The target is a VCBS repeat-containing protein from unclassified Candidatus Riflebacteria.

Target sequence: MKIITSALVLILTGFTTLAAQSPERSVIAELPHGKLVLERSIIPDGLAFNDRITLEQGNEAVEIFESEGRAIQQVIAEDLDGDGTSELLVQMDLGGSGGFREFELLQFKEGVYLPVWLDTGYVAGEASIADRDGSGQKRVYIQYADTEAEPQTEETAVFEFTGGTLQRVQGL

Starting nanobody, numbered sequentially along the chain: QLQLVESGGGLVQAGGSMRLSCAASGSISDYFMGWHRQAPGKQRELVAAIKGEKTIYDDSVKGRFTISRDNTKNTVYLQMNSLKVEDTAVYYCARIDIEPNPRRYWGQGTQVTVSS

All structures and binding outcomes here are computed rather than measured, with each design judged by how a model scores its interface.

## Round 1: K51Y

Binder K51 sits in CDR2 and has no lasting contact with the target. What happens when it becomes tyrosine?

Prediction: K51Y is superior to the start by the score and becomes the running best, the design on which mutations are made until another outranks it. Y51 makes no steady contact either, so the contacts do not explain the gain.

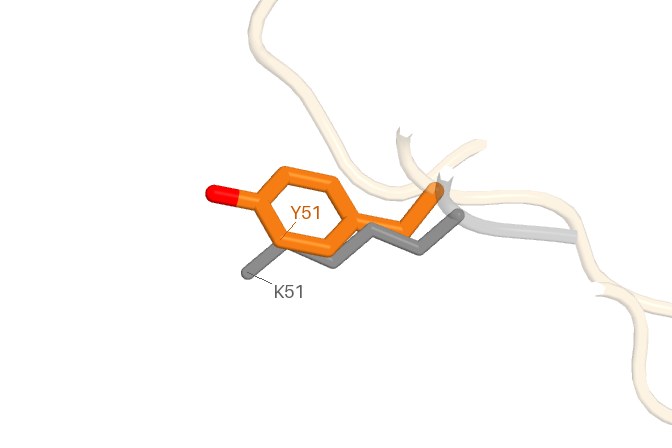
K51Y, with the old side chain gray and the new one orange; target residues, blue in close-ups, are too distant to appear here. Throughout, dashed lines are the polar contacts of just the one model drawn; the description keeps to bonds found in a majority of the models.

## Round 2: P102M

In CDR3, binder P102 rests against the target strand at V116, W117 and L118. How does methionine fare there?

Prediction: Predicted affinity is far lower, and the model cannot place the binder with confidence. Proline's ring restricts the backbone, so a flexible replacement may loosen the loop.

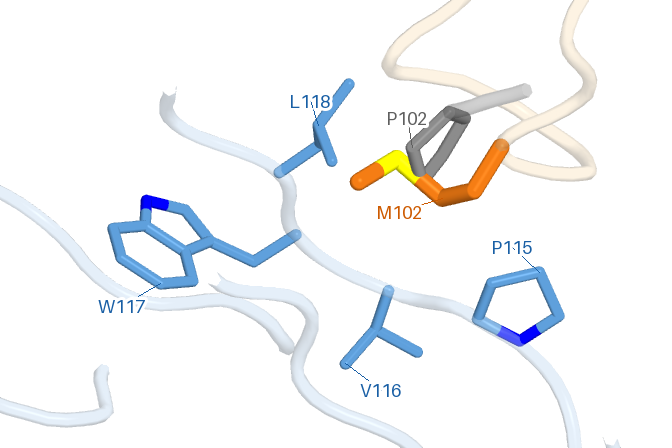
P102M beside target P115, V116, W117 and L118.

## Round 3: R104N

Binder R104, in CDR3, forms a salt bridge with target E102 but also lies near the positive charge of target R70. What does a neutral asparagine do?

Prediction: The variant is far inferior by the score, with no reliable pose. Losing the salt bridge probably costs more than relieving any repulsion returns.

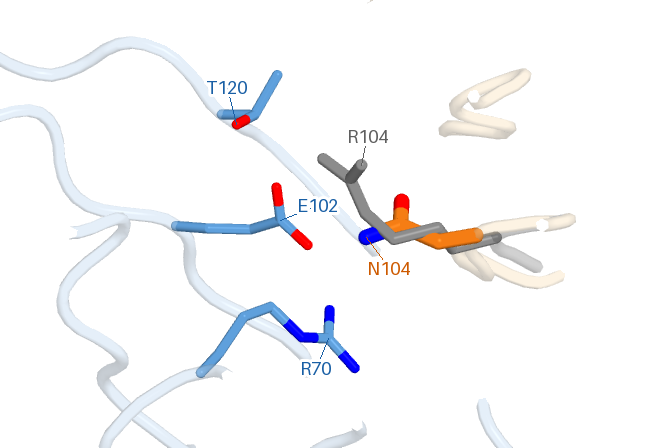
R104N laid onto the earlier design's pose, with target R70, E102 and T120.

## Round 4: I96V

Binder I96, also in CDR3, packs against target L118. What if it is shortened by one carbon to valine?

Prediction: The modelled interface improves, and I96V joins K51Y in the running best. V96 only grazes target L118 and T120, and binder E45 loses a hydrogen bond to the backbone of target G96. The smaller side chain might let the loop settle more easily, but the contacts offer no clear reason.

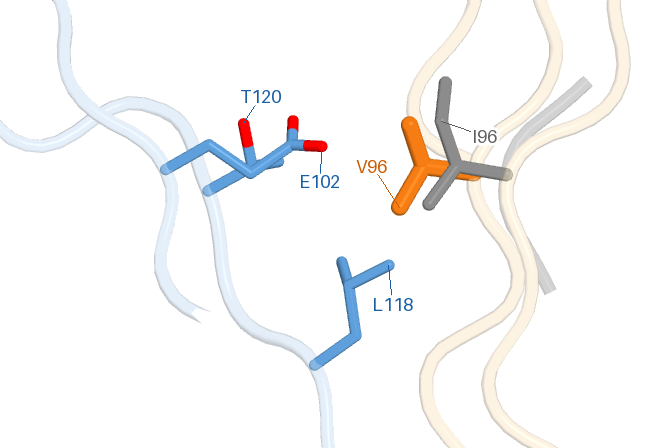
I96V with target E102, L118 and T120.

## Round 5: D97Y

Next along CDR3, binder D97 just brushes target L118. How does a large aromatic compare with this small acid?

Prediction: Modelled affinity falls sharply, and no dependable pose emerges. So faint a contact hardly accounts for the drop; perhaps aspartate helps shape the loop, or tyrosine is too bulky.

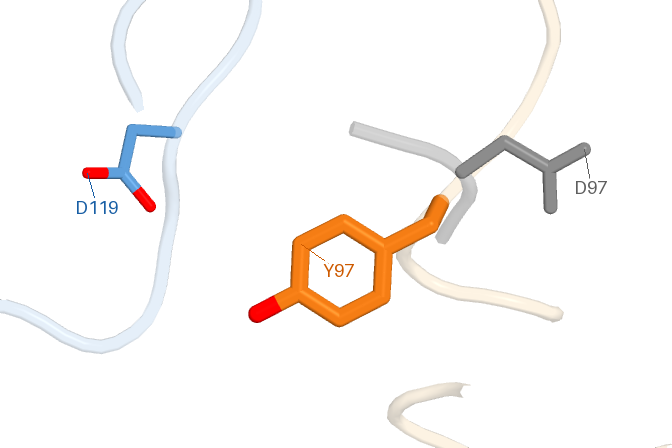
D97Y superimposed on the earlier design's pose, with target D119.

## Round 6: I98L

Binder I98, in CDR3, makes only light contact with target L118 and D119. What comes of swapping it for its isomer, leucine?

Prediction: The score is essentially unchanged, and the running best keeps I98. L98 sits against target L118, suggesting that either hydrophobic shape can serve.

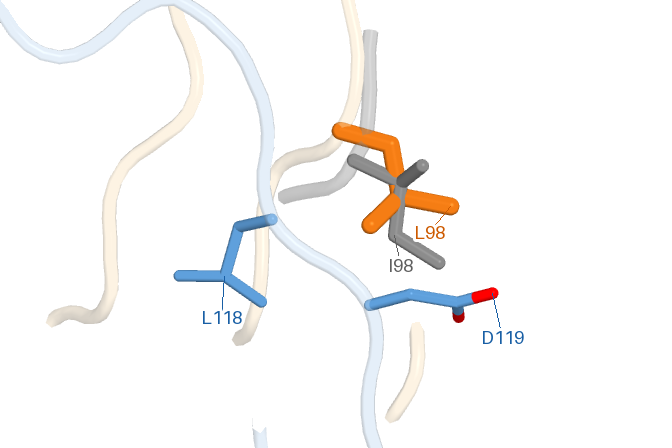
I98L next to target L118 and D119.

## Round 7: P102L

Binder P102 still lies on target V116, W117 and L118. What does a branched leucine do at this point in CDR3?

Prediction: The modelled interface deteriorates, so proline stays. L102 packs against V116 and W117 but no longer L118. Binder E45 regains its hydrogen bond to target G96, while binder K54 loses a salt bridge with target E148. These distant changes suggest a shift in how the whole binder sits.

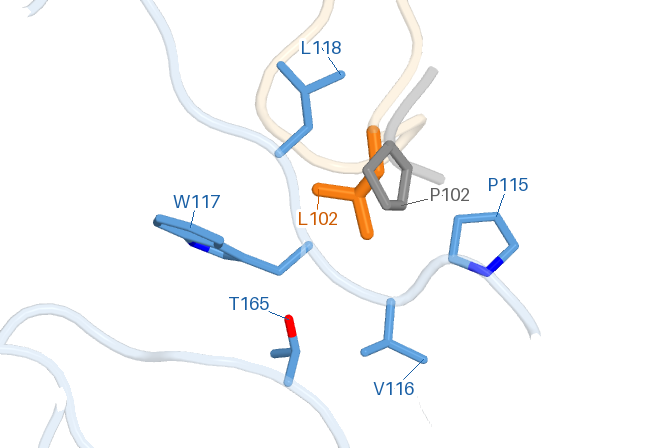
P102L among target P115, V116, W117, L118 and T165.

## Round 8: E99G

Binder E99, in CDR3, has no consistent partner on the target. What follows when glycine removes its side chain?

Prediction: Predicted affinity is higher, making K51Y+I96V+E99G the running best. G99 forms a backbone-to-backbone hydrogen bond with target L118. Binder P100 now packs against target T165, and binder P102 reaches target P115. Glycine allows backbone angles that other residues resist, which probably lets the loop draw up to the target strand.

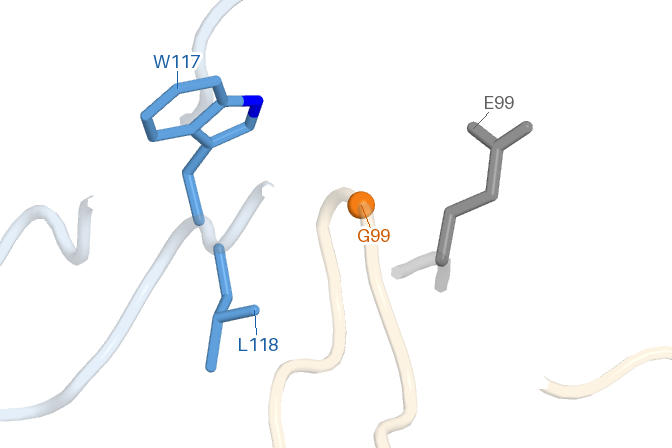
E99G alongside target W117 and L118.

## Round 9: P102M

With G99 in CDR3, binder P102 spans target P115 through L118. How does methionine perform in this setting?

Prediction: It is inferior by the score and is not kept. M102 holds only W117 and L118. In the framework, binder Q43, R44 and D59 gain contacts with target A71, G69 and S97, respectively. Meanwhile binder L46 and V96 lose their packing against target L94 and L118, and binder D58 loses its hydrogen bond to target G98. The binder appears to trade part of its grip for less useful contacts.

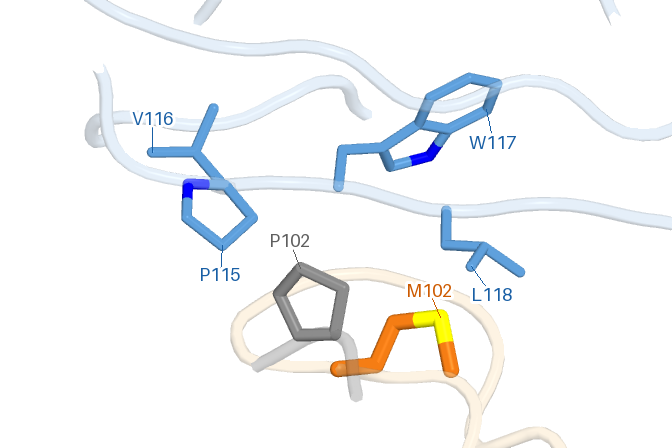
P102M with target P115, V116, W117 and L118.

## Round 10: P102L

What about leucine in the G99 loop, where binder P102 touches target P115 through L118?

Prediction: Computed affinity is much lower. L102 touches the same residues as proline, so the contacts leave the loss unexplained. Proline's contribution may lie in the backbone shape it imposes.

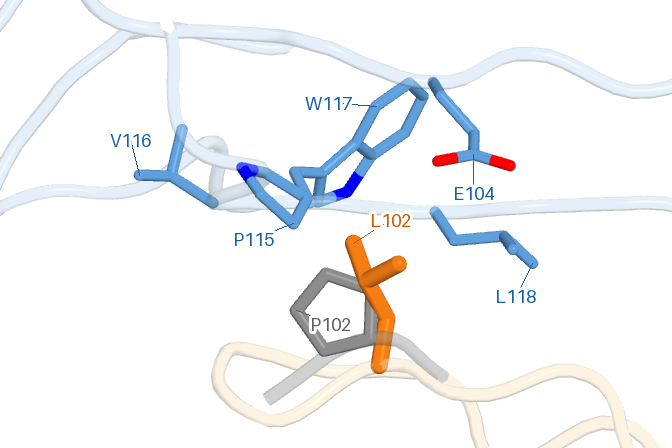
P102L near target E104, P115, V116, W117 and L118.

## Round 11: G99W

The backbone of binder G99 is hydrogen bonded to that of target L118. What if this CDR3 position carries tryptophan?

Prediction: The modelled interface deteriorates badly, and glycine stays. W99 leans on target T165, but the backbone bond is gone, as is the packing of binder I98 against target L118 and binder P100 against T165. Glutamate also lacked that bond, so a sizeable side chain here seems to prevent a close approach.

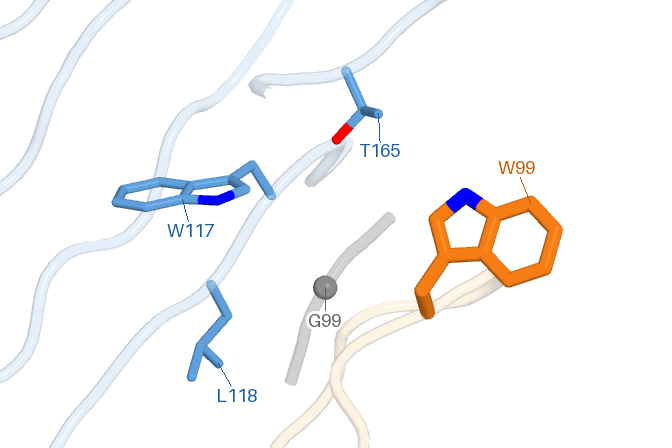
G99W with target W117, L118 and T165.

## Round 12: P102H

Binder P102 offers a nonpolar ring to target P115 through L118. How does histidine's polar ring compare in CDR3?

Prediction: By the score, it is far inferior. H102 hydrogen bonds to the backbone of target P115 and packs against P115, V116 and W117, while binder V96 picks up target T120. These additions apparently cannot make up for proline's shape and its contact with L118.

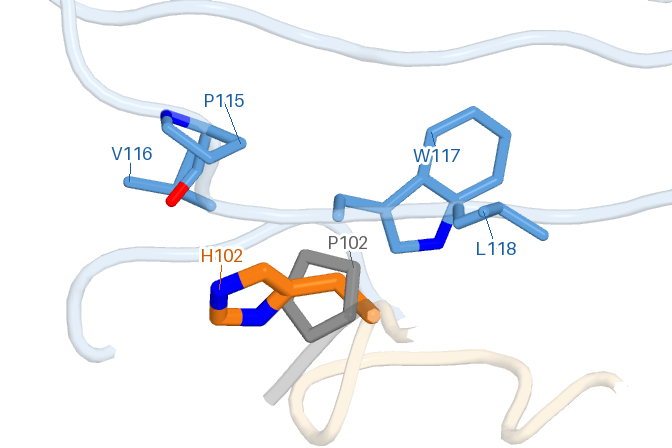
P102H beside target P115, V116, W117 and L118.

## Round 13: P102Y

Tyrosine has a broader face than binder P102. What happens when CDR3 presents it to proline's partners, target P115 through L118?

Prediction: Expected affinity drops steeply. Y102 contacts target V116, W117 and T165. Binder G99 loses its bond to target L118, and binder P100 leaves T165. Binder Q43 gains packing against target A71, and binder R44 gains hydrogen bonds to target E68 and G69, but the large ring probably pushes CDR3 out of position.

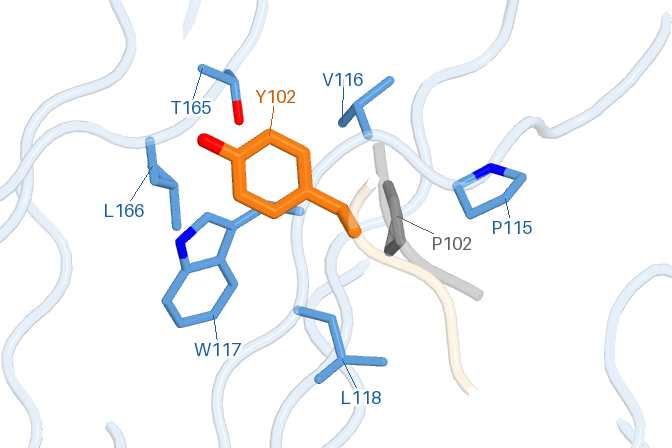
P102Y among target P115, V116, W117, L118, T165 and L166.

## Round 14: F32N

In CDR1, binder F32 lies against target T120. What is the effect of a smaller, polar asparagine?

Prediction: Predicted affinity holds about level, and the running best retains F32. N32 scarcely reaches T120, which suggests that the aromatic contact contributes little.

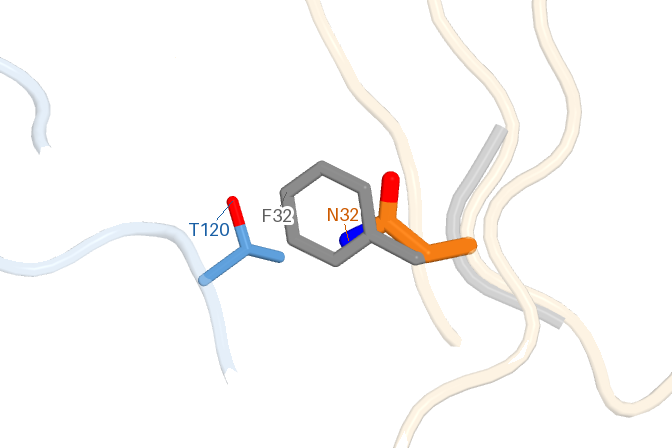
F32N next to target T120.

## Round 15: P100I

Binder P100, in CDR3, packs against target T165. How does isoleucine do in its place?

Prediction: P100I is inferior by the score and is set aside. I100 still meets T165, so the difference may come from proline's hold on the loop's shape.

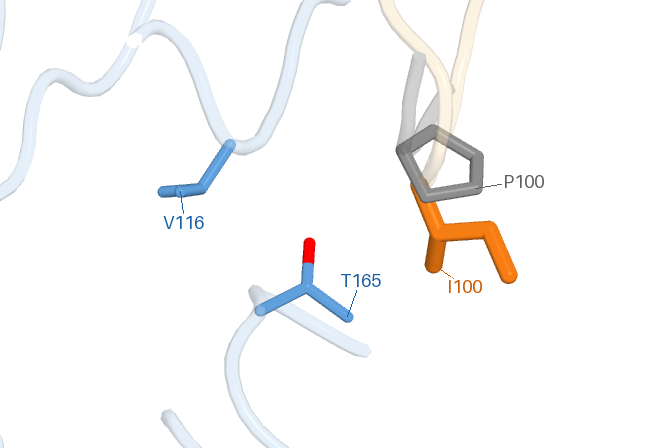
P100I with target V116 and T165.

## The overall best and what the predictions favor

The top-ranked variant is K51Y+I96V+E99G, whose predicted affinity is far higher than that of the start.

Its sequence: QLQLVESGGGLVQAGGSMRLSCAASGSISDYFMGWHRQAPGKQRELVAAIYGEKTIYDDSVKGRFTISRDNTKNTVYLQMNSLKVEDTAVYYCARVDIGPNPRRYWGQGTQVTVSS

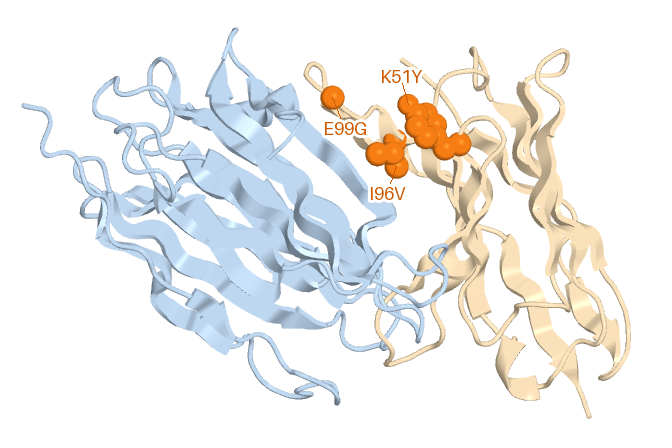
The final complex, with the target pale blue, the binder pale orange, and the side chains changed by K51Y+I96V+E99G as orange spheres.

The predictions favor a CDR3 that fits closely along the target strand from P115 to D119. On the binder, that means glycine at 99 for the backbone bond to target L118, and prolines at 100 and 102 for compact packing and, probably, loop shape. They also favor binder R104, paired with target E102, and valine over isoleucine at binder position 96. Binder Y51 and D97 outrank the alternatives tried, for reasons the contacts do not reveal. There is more latitude at binder position 98, which takes isoleucine or leucine, and at 32, which takes phenylalanine or asparagine.

The framework and CDR2 supply much of the remaining modelled interface. Binder E45, L46 and D58 hydrogen bond to the target loop from L94 to G98, and the hydrophobic binder residues L46 and I56 cover target F100. Binder K54 pairs with target E148, and binder W106 with target E68. None of these positions is varied here, so their preferences are untested.

The predictions disfavor a large side chain at binder position 99, tyrosine at 97, giving up the R104 salt bridge, and replacing either CDR3 proline, even with a residue that keeps the same contacts or adds a hydrogen bond.